The binder covers a largely helical surface of an IrrE N-terminal-like domain-containing protein from a marine sediment metagenome, where aromatic and aliphatic side chains lie beside several arginines. The structures and binding changes described here are computed predictions, and none has been measured.

Target sequence: MKKEKKKPKDKYRRVKDKWIKATEKWLDILWCKEFAVVWYFDNIPDEENGRDGYVPIASVVTKPQYFDAVITADPVQLVTLSDEDIETKACHEIMHIVLSPYAEWGEQAMQTMGKKEVLGYREYESFAHERVASRLTQIVRRLDRNSKDGPCCHKHEPKQKAPPAKKS

Starting sequence of the 80-residue minibinder: SKEEAKQILKEQLELIKEALEALDSGKNKGLSKEEAKDLKIFFEHLYFLLELSKKHGNKDFKKFKQIVKVIKFIIRLILK

Predicted complex (target, then binder):
Amino acid sequence: MKKEKKKPKDKYRRVKDKWIKATEKWLDILWCKEFAVVWYFDNIPDEENGRDGYVPIASVVTKPQYFDAVITADPVQLVTLSDEDIETKACHEIMHIVLSPYAEWGEQAMQTMGKKEVLGYREYESFAHERVASRLTQIVRRLDRNSKDGPCCHKHEPKQKAPPAKKS
Amino acid sequence: SKEEAKQILKEQLELIKEALEALDSGKNKGLSKEEAKDLKIFFEHLYFLLELSKKHGNKDFKKFKQIVKVIKFIIRLILK
């Protein structure tokens, strides 16, 4: 008699699939499809947060010079989110990928600065990482919600109002 | 090529100037004052980094291409 090994059921599979789908959508919309993305589901290490009492639901680590990104999300926290919140959080994490070349350039620029300038830049960097990503997310999510095309649209006709993709 | 990188950098500096003018004039896609202020700070800092890179040469042409995509996407969001 052959015994089949049964695969353990993942009670978070549905929310994990939603999360992957949402982040893949935003990778496409935000022109980041060249990134090789790997998804992990685990709790986020405490050393990544700098806020009192806040535990991040997701994080992203990038190497933009190699077009690599690792997105980690906590499925226990994800399952508590509405579909709207999952979309907003997914957009926010992809926005960190969008901003990652700028963030890396800032690190390189600091190597040419004096100590006084580095302190000033560090203050701006702290502002930029979460504040700018959040602002861009709010703007992009507002524009997306105002669209009449719905979440899935295969009949997209770019108009002359959009920048041509073939120009410099 | 060095010539191509110089042209791309020049185009990016002009795009940033256009974005800053749009943010200052309020002619944008319905940004709040706080949104416009934060984006202005971001573009001013990006302008600073591009000028610094121009001053020290174009060592990372691949990064200029990545940043071009970011700048164009953001400008499309805030302009008409």

The binder's second helix runs from target Arg131, Arg135 and Arg142, past Leu136 and Ile139, to Tyr102, Trp105 and Tyr121. Its third helix lies across target Pro101, Val98 and Leu30. Each candidate carries mutations in the binder and is compared with the reference, the best design so far.

Leu50Ala with Phe73Leu is flagged for a large predicted gain in affinity. Binder Ala50 still meets target Trp105, while Leu73 keeps the phenylalanine's contact with target Leu30 and adds Trp31. Binder Lys69 gains a hydrogen bond to the backbone of that Trp31, and binder Ile78 reaches target Ile139 and Val140. Smaller side chains may let the helices settle closer, although neither mutation can be credited alone. Both are carried forward in the new reference.

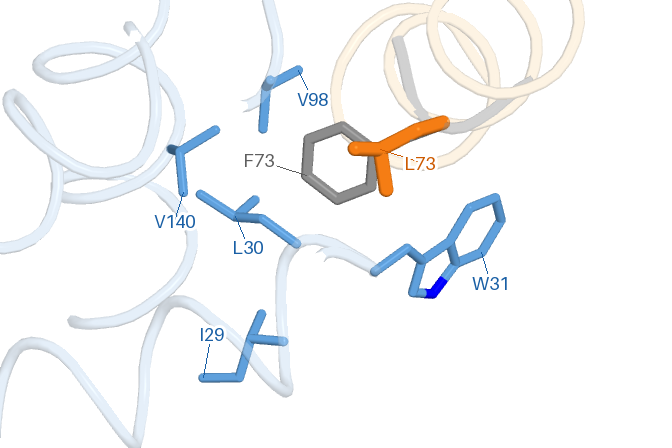
Phe73Leu near target Leu30, Trp31 and Val98, with the old side chain in gray, the new one in orange and target residues in blue. Only one of the repeated predictions is pictured each time, with dashes for its possible hydrogen bonds; the text counts only contacts that most of the models share.

With Asp60Pro, the binder is predicted to hold the target far less firmly. Neither residue makes steady target contact from this loop position. Despite some new contacts elsewhere, the binder's third helix loses the salt bridge from Lys63 to target Glu104, the contact of Ile67 with target Trp105 and the hydrogen bond from Lys69. Proline restricts the backbone and may disturb how the loop positions that helix. The reference stands.

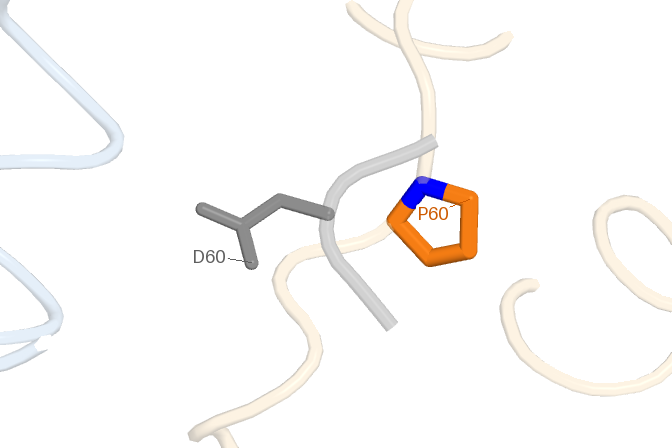
Asp60Pro, with the old binder laid onto the new pose and no target residue close enough to draw.

With Leu73Gln introduced, the modelled affinity falls sharply. The glutamine stays against target Trp31 and hydrogen-bonds to the backbone of Ile29, but gives up Leu30, and binder Ile78 leaves target Val140. The polar bond apparently cannot replace nonpolar packing here, so Leu73 stays.

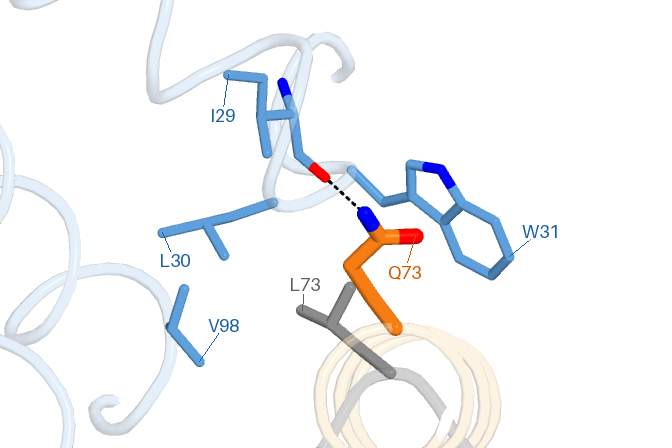
Leu73Gln beside target Ile29, Leu30, Trp31 and Val98.

Phe48Val with Leu49Val draws a flag for a predicted loss of affinity. In the reference, both binder residues rest against target Tyr121, and Leu49 also meets Tyr102, Trp105 and Gly106. Val48 has no steady contact, and Val49 retains only Tyr102 and Trp105. Valine is probably too short to fill this aromatic region, and the pair is discarded.

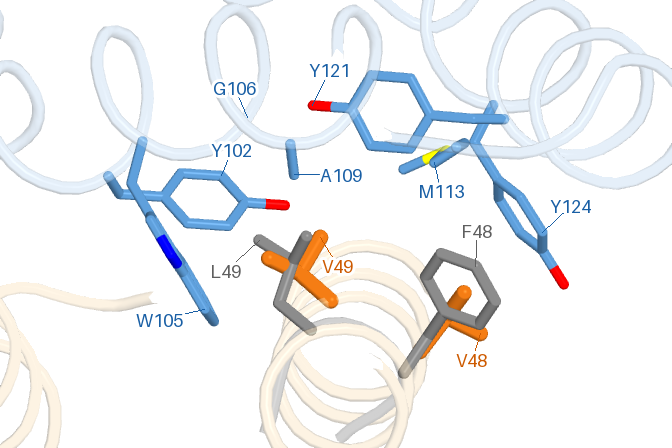
Phe48Val and Leu49Val among target Tyr102, Trp105, Gly106 and Tyr121.

With Leu31Tyr and Leu52Val, the binder is expected to grip the target much more weakly. Binder Tyr31 meets target Ile139 as the leucine did, but Val52 loses target Met113 and only grazes Ala109. Binder Ile78 also loses target Val140. Shorter reach at position 52 is a plausible cause, though the tyrosine may contribute. Neither is kept.

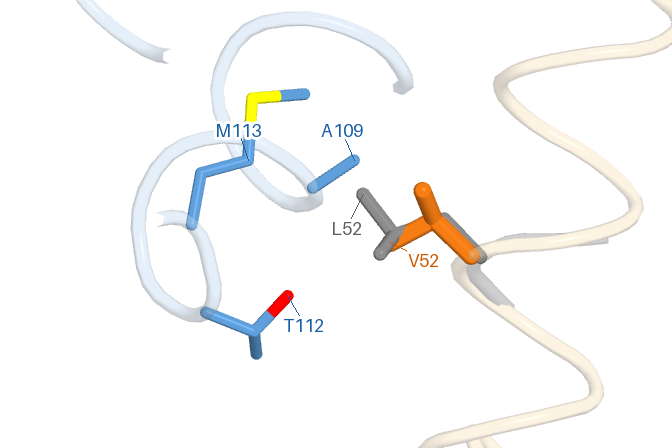
Leu52Val near target Ala109, Thr112 and Met113.

When Phe48Leu and Leu49Ile are introduced, the computed affinity falls. Binder Leu48 preserves the contact with target Tyr121, and Ile49 keeps Tyr102, Trp105 and Tyr121 while losing Gly106. Like valine, isoleucine branches next to the backbone and is less suited to a helix than leucine. That may matter, as may the missing ring at position 48. The reference is unchanged.

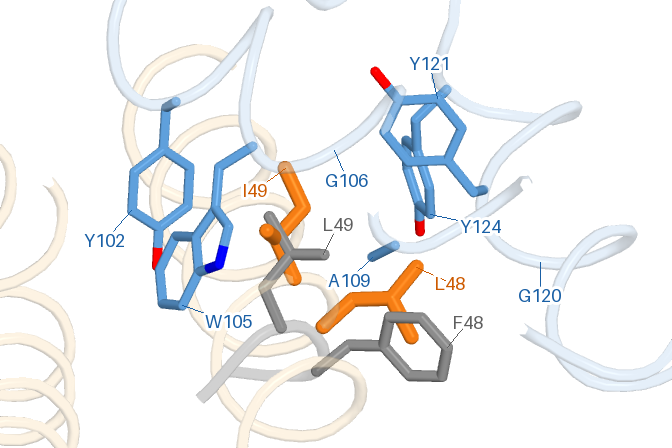
Phe48Leu and Leu49Ile near target Tyr102, Trp105, Gly106 and Tyr121.

The flag on Asp38Asn is a large predicted loss of affinity. Binder Asp38 forms salt bridges with target Arg131 and Arg135 and lies against Phe127. Asparagine, similar in size but neutral, merely touches Arg135, and binder Leu52 loses target Met113 as well. This single mutation strongly suggests that the negative charge matters, and the aspartate is retained.

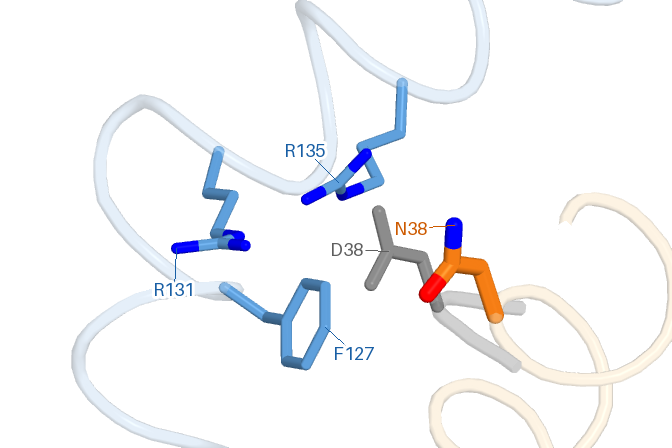
Asp38Asn beside target Phe127, Arg131 and Arg135.

With Leu39Asp and Leu77Met, the predicted hold on the target is far weaker. In the reference, binder Leu39 sits against target Leu136 and Ile139, while Leu77 just brushes target Leu30 and Leu143. The candidate cannot be placed reliably, so its contacts are unknown. Burying a carboxylate on a nonpolar patch is the likelier difficulty, and both mutations are dropped.

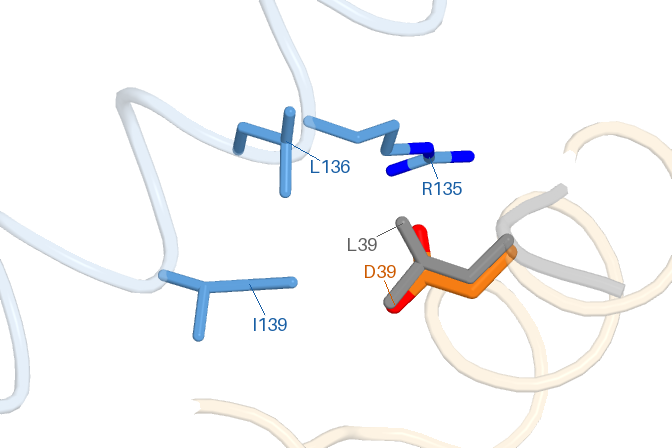
Leu39Asp laid onto the earlier design's pose, near target Arg135, Leu136 and Ile139.

Once Leu52Arg and Leu77Gln are introduced, the modelled affinity drops steeply. Binder Arg52 exchanges contact with target Met113 for hydrogen bonding to Thr112, and Gln77 rests on target Leu143. The pose shifts, separating binder Glu35, Leu39 and Gln66 from target Ile139, Leu136 and Pro101, respectively. The new contacts seem poor compensation for that packing, and the reference stands.

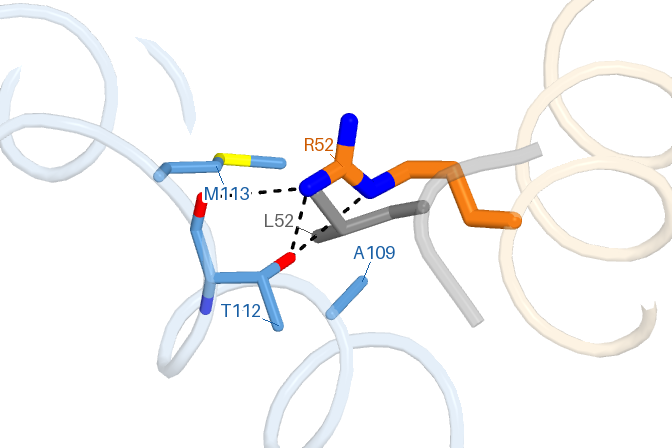
Leu52Arg near target Ala109, Thr112 and Met113.

Leu31Val with Glu34Gly is flagged for a large loss of predicted affinity. Binder Val31 still meets target Ile139, and Gly34 is as marginal to target Arg135 as the glutamate was. Binder Ile78 loses target Val140, but the contacts explain little of so large a change. Glycine may destabilize the binder's second helix. The pair is set aside.

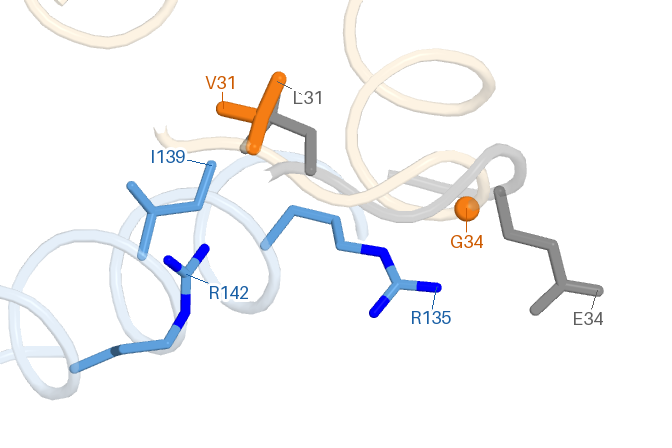
Leu31Val and Glu34Gly near target Arg135, Ile139 and Arg142.

With Leu31Phe and Leu39Glu, the binder is predicted to hold on far less tightly. Both binder leucines contact target Ile139 in the reference, with Leu39 also covering Leu136, whereas the candidate has no dependable placement. Both acidic residues tried at position 39 give this result, which suggests that charge is unwelcome there, although each comes with another mutation. The leucines remain.

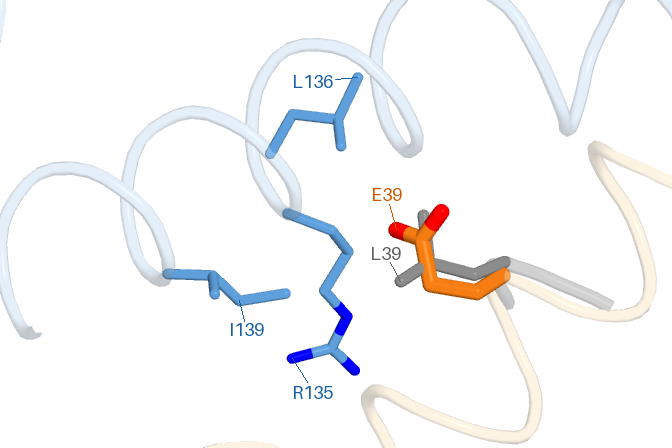
Leu39Glu laid onto the earlier design's pose, beside target Arg135, Leu136 and Ile139.

With His56Lys introduced, the computed affinity rises. Binder His56 hardly reaches target Thr112, whereas the lysine lies against it. Its long, flexible chain may fit this edge of the interface better than a ring does. The candidate becomes the reference.

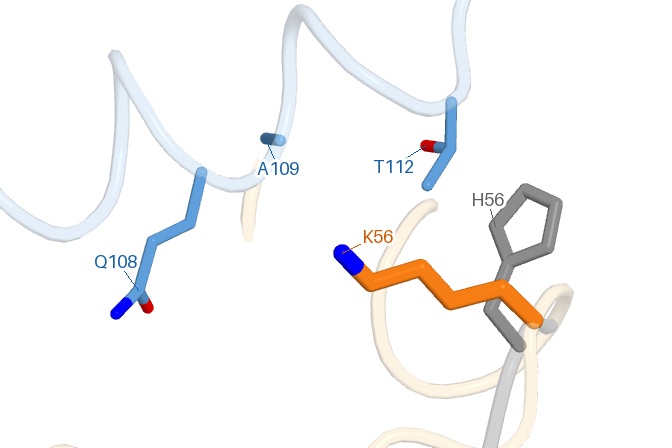
His56Lys near target Gln108, Ala109 and Thr112.

Glu35Phe with Ala50Val is flagged for a steep predicted fall in affinity. In the reference, binder Glu35 forms a salt bridge with target Arg142 and contacts Arg135 and Ile139, while Ala50 lightly touches target Trp105. The candidate's position on the target is uncertain. Phenylalanine cannot form the salt bridge, and valine adds bulk near the tryptophan, so either could be responsible. Neither is adopted.

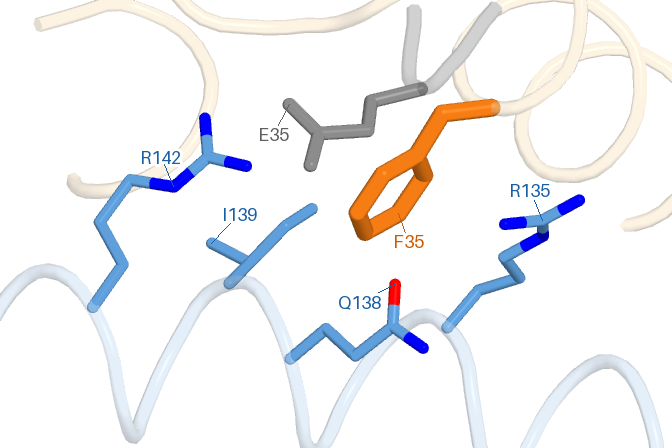
Glu35Phe near target Arg135, Gln138, Ile139 and Arg142.

With Leu46Met and Lys63Leu, the binder is expected to hold the target more firmly. Binder Met46 keeps the contacts with target Tyr102 and Trp105. Leu63 gives up the lysine's salt bridge to target Glu104 but nestles against Pro101, Glu104 and Trp105. Binder Asn58 and Asp60 gain hydrogen bonds to target Gln108, while binder Leu49 loses target Gly106. Nonpolar packing may be worth more here than the salt bridge, though the mutations are not tested separately. Both enter the reference.

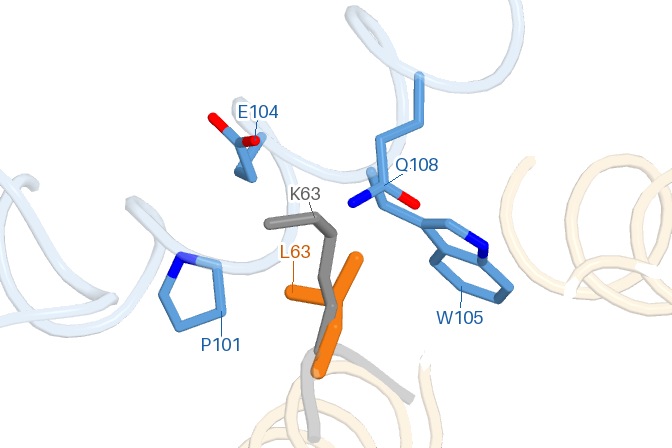
Lys63Leu among target Pro101, Glu104, Trp105 and Gln108.

When Lys72Leu is introduced, the modelled affinity holds about steady. Either side chain only skims target Trp31, so this position seems peripheral. Added contacts from binder Leu63 to target Gln108 and from binder Leu77 to target Leu30 bring no clear benefit, and Lys72 stays.

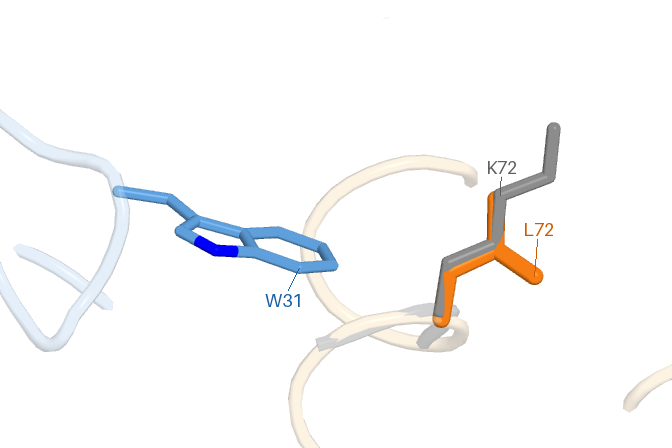
Lys72Leu beside target Trp31.

The flag on Glu34Asp with Asp60Pro is a large predicted loss of affinity. Binder position 34 remains at the fringe of target Arg135, but Pro60 loses the aspartate's hydrogen bond to target Gln108. The pose shifts, taking binder Asn58 away from that Gln108 and binder Leu63 from target Pro101 and Glu104. Proline is the likelier cause, since it was also unfavorable alone. The reference is kept.

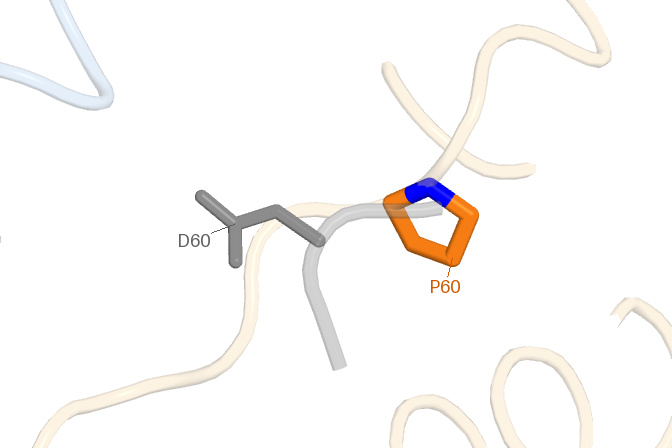
Asp60Pro, with the old binder superposed on the new pose and no target residue within drawing distance.

With Lys56Arg, the binder is predicted to hold the target about as firmly. Arginine keeps the positive charge but touches target Thr112 only lightly. Histidine was similarly marginal yet fared worse than lysine, so this contact alone cannot explain the preference; a long, basic side chain may be what counts. Lys56 is retained.

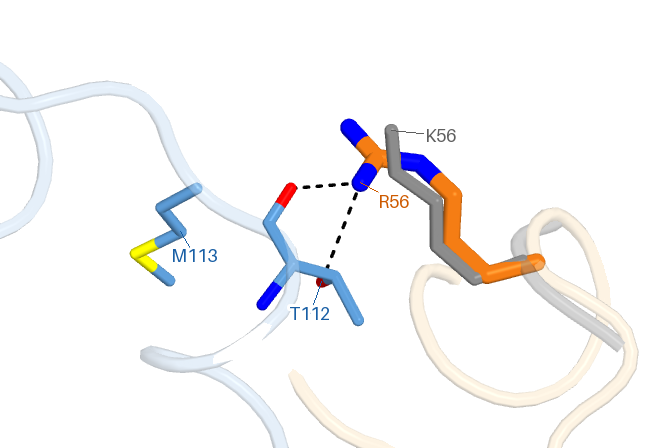
Lys56Arg near target Thr112 and Met113.

The best design overall carries Leu46Met, Leu50Ala, His56Lys, Lys63Leu and Phe73Leu. It is predicted to bind far better than the starting design, with a confidently modelled interface.

Final sequence: SKEEAKQILKEQLELIKEALEALDSGKNKGLSKEEAKDLKIFFEHMYFLAELSKKKGNKDFKLFKQIVKVIKLIIRLILK

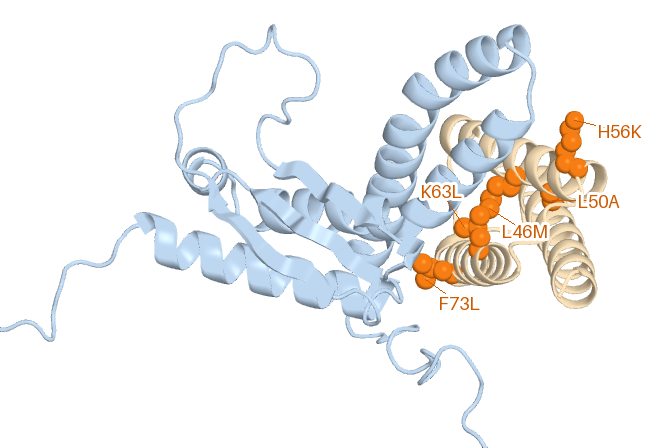
The final complex, with the target in pale blue, the binder in pale orange and the side chains that differ from the start as orange spheres.

Against this target, the predictions favor a well-fitted nonpolar core with acidic residues facing the arginines. Binder Phe42, His45, Met46, Leu49 and Ile67 cover target Tyr102 and its neighbors, with Phe48 and Leu52 alongside and the small Ala50 next to target Trp105. Binder Leu63 suits the surface around target Pro101, Leu73 suits target Leu30 and Trp31, and Leu31 and Leu39 cover the patch formed by target Ile139 and Leu136. Binder position 38 needs its negative charge opposite target Arg131 and Arg135, and Glu35 is best left paired with target Arg142. Lysine or arginine serves at binder position 56, while position 72 accepts lysine or leucine.

The clearest things to avoid in the binder are a neutral amide at position 38, glutamine at 73 and proline at 60, each predicted to weaken binding greatly on its own. Paired mutations argue more tentatively against acidic residues at 39, valine or isoleucine at 49, and replacing the leucines at 31 and 52.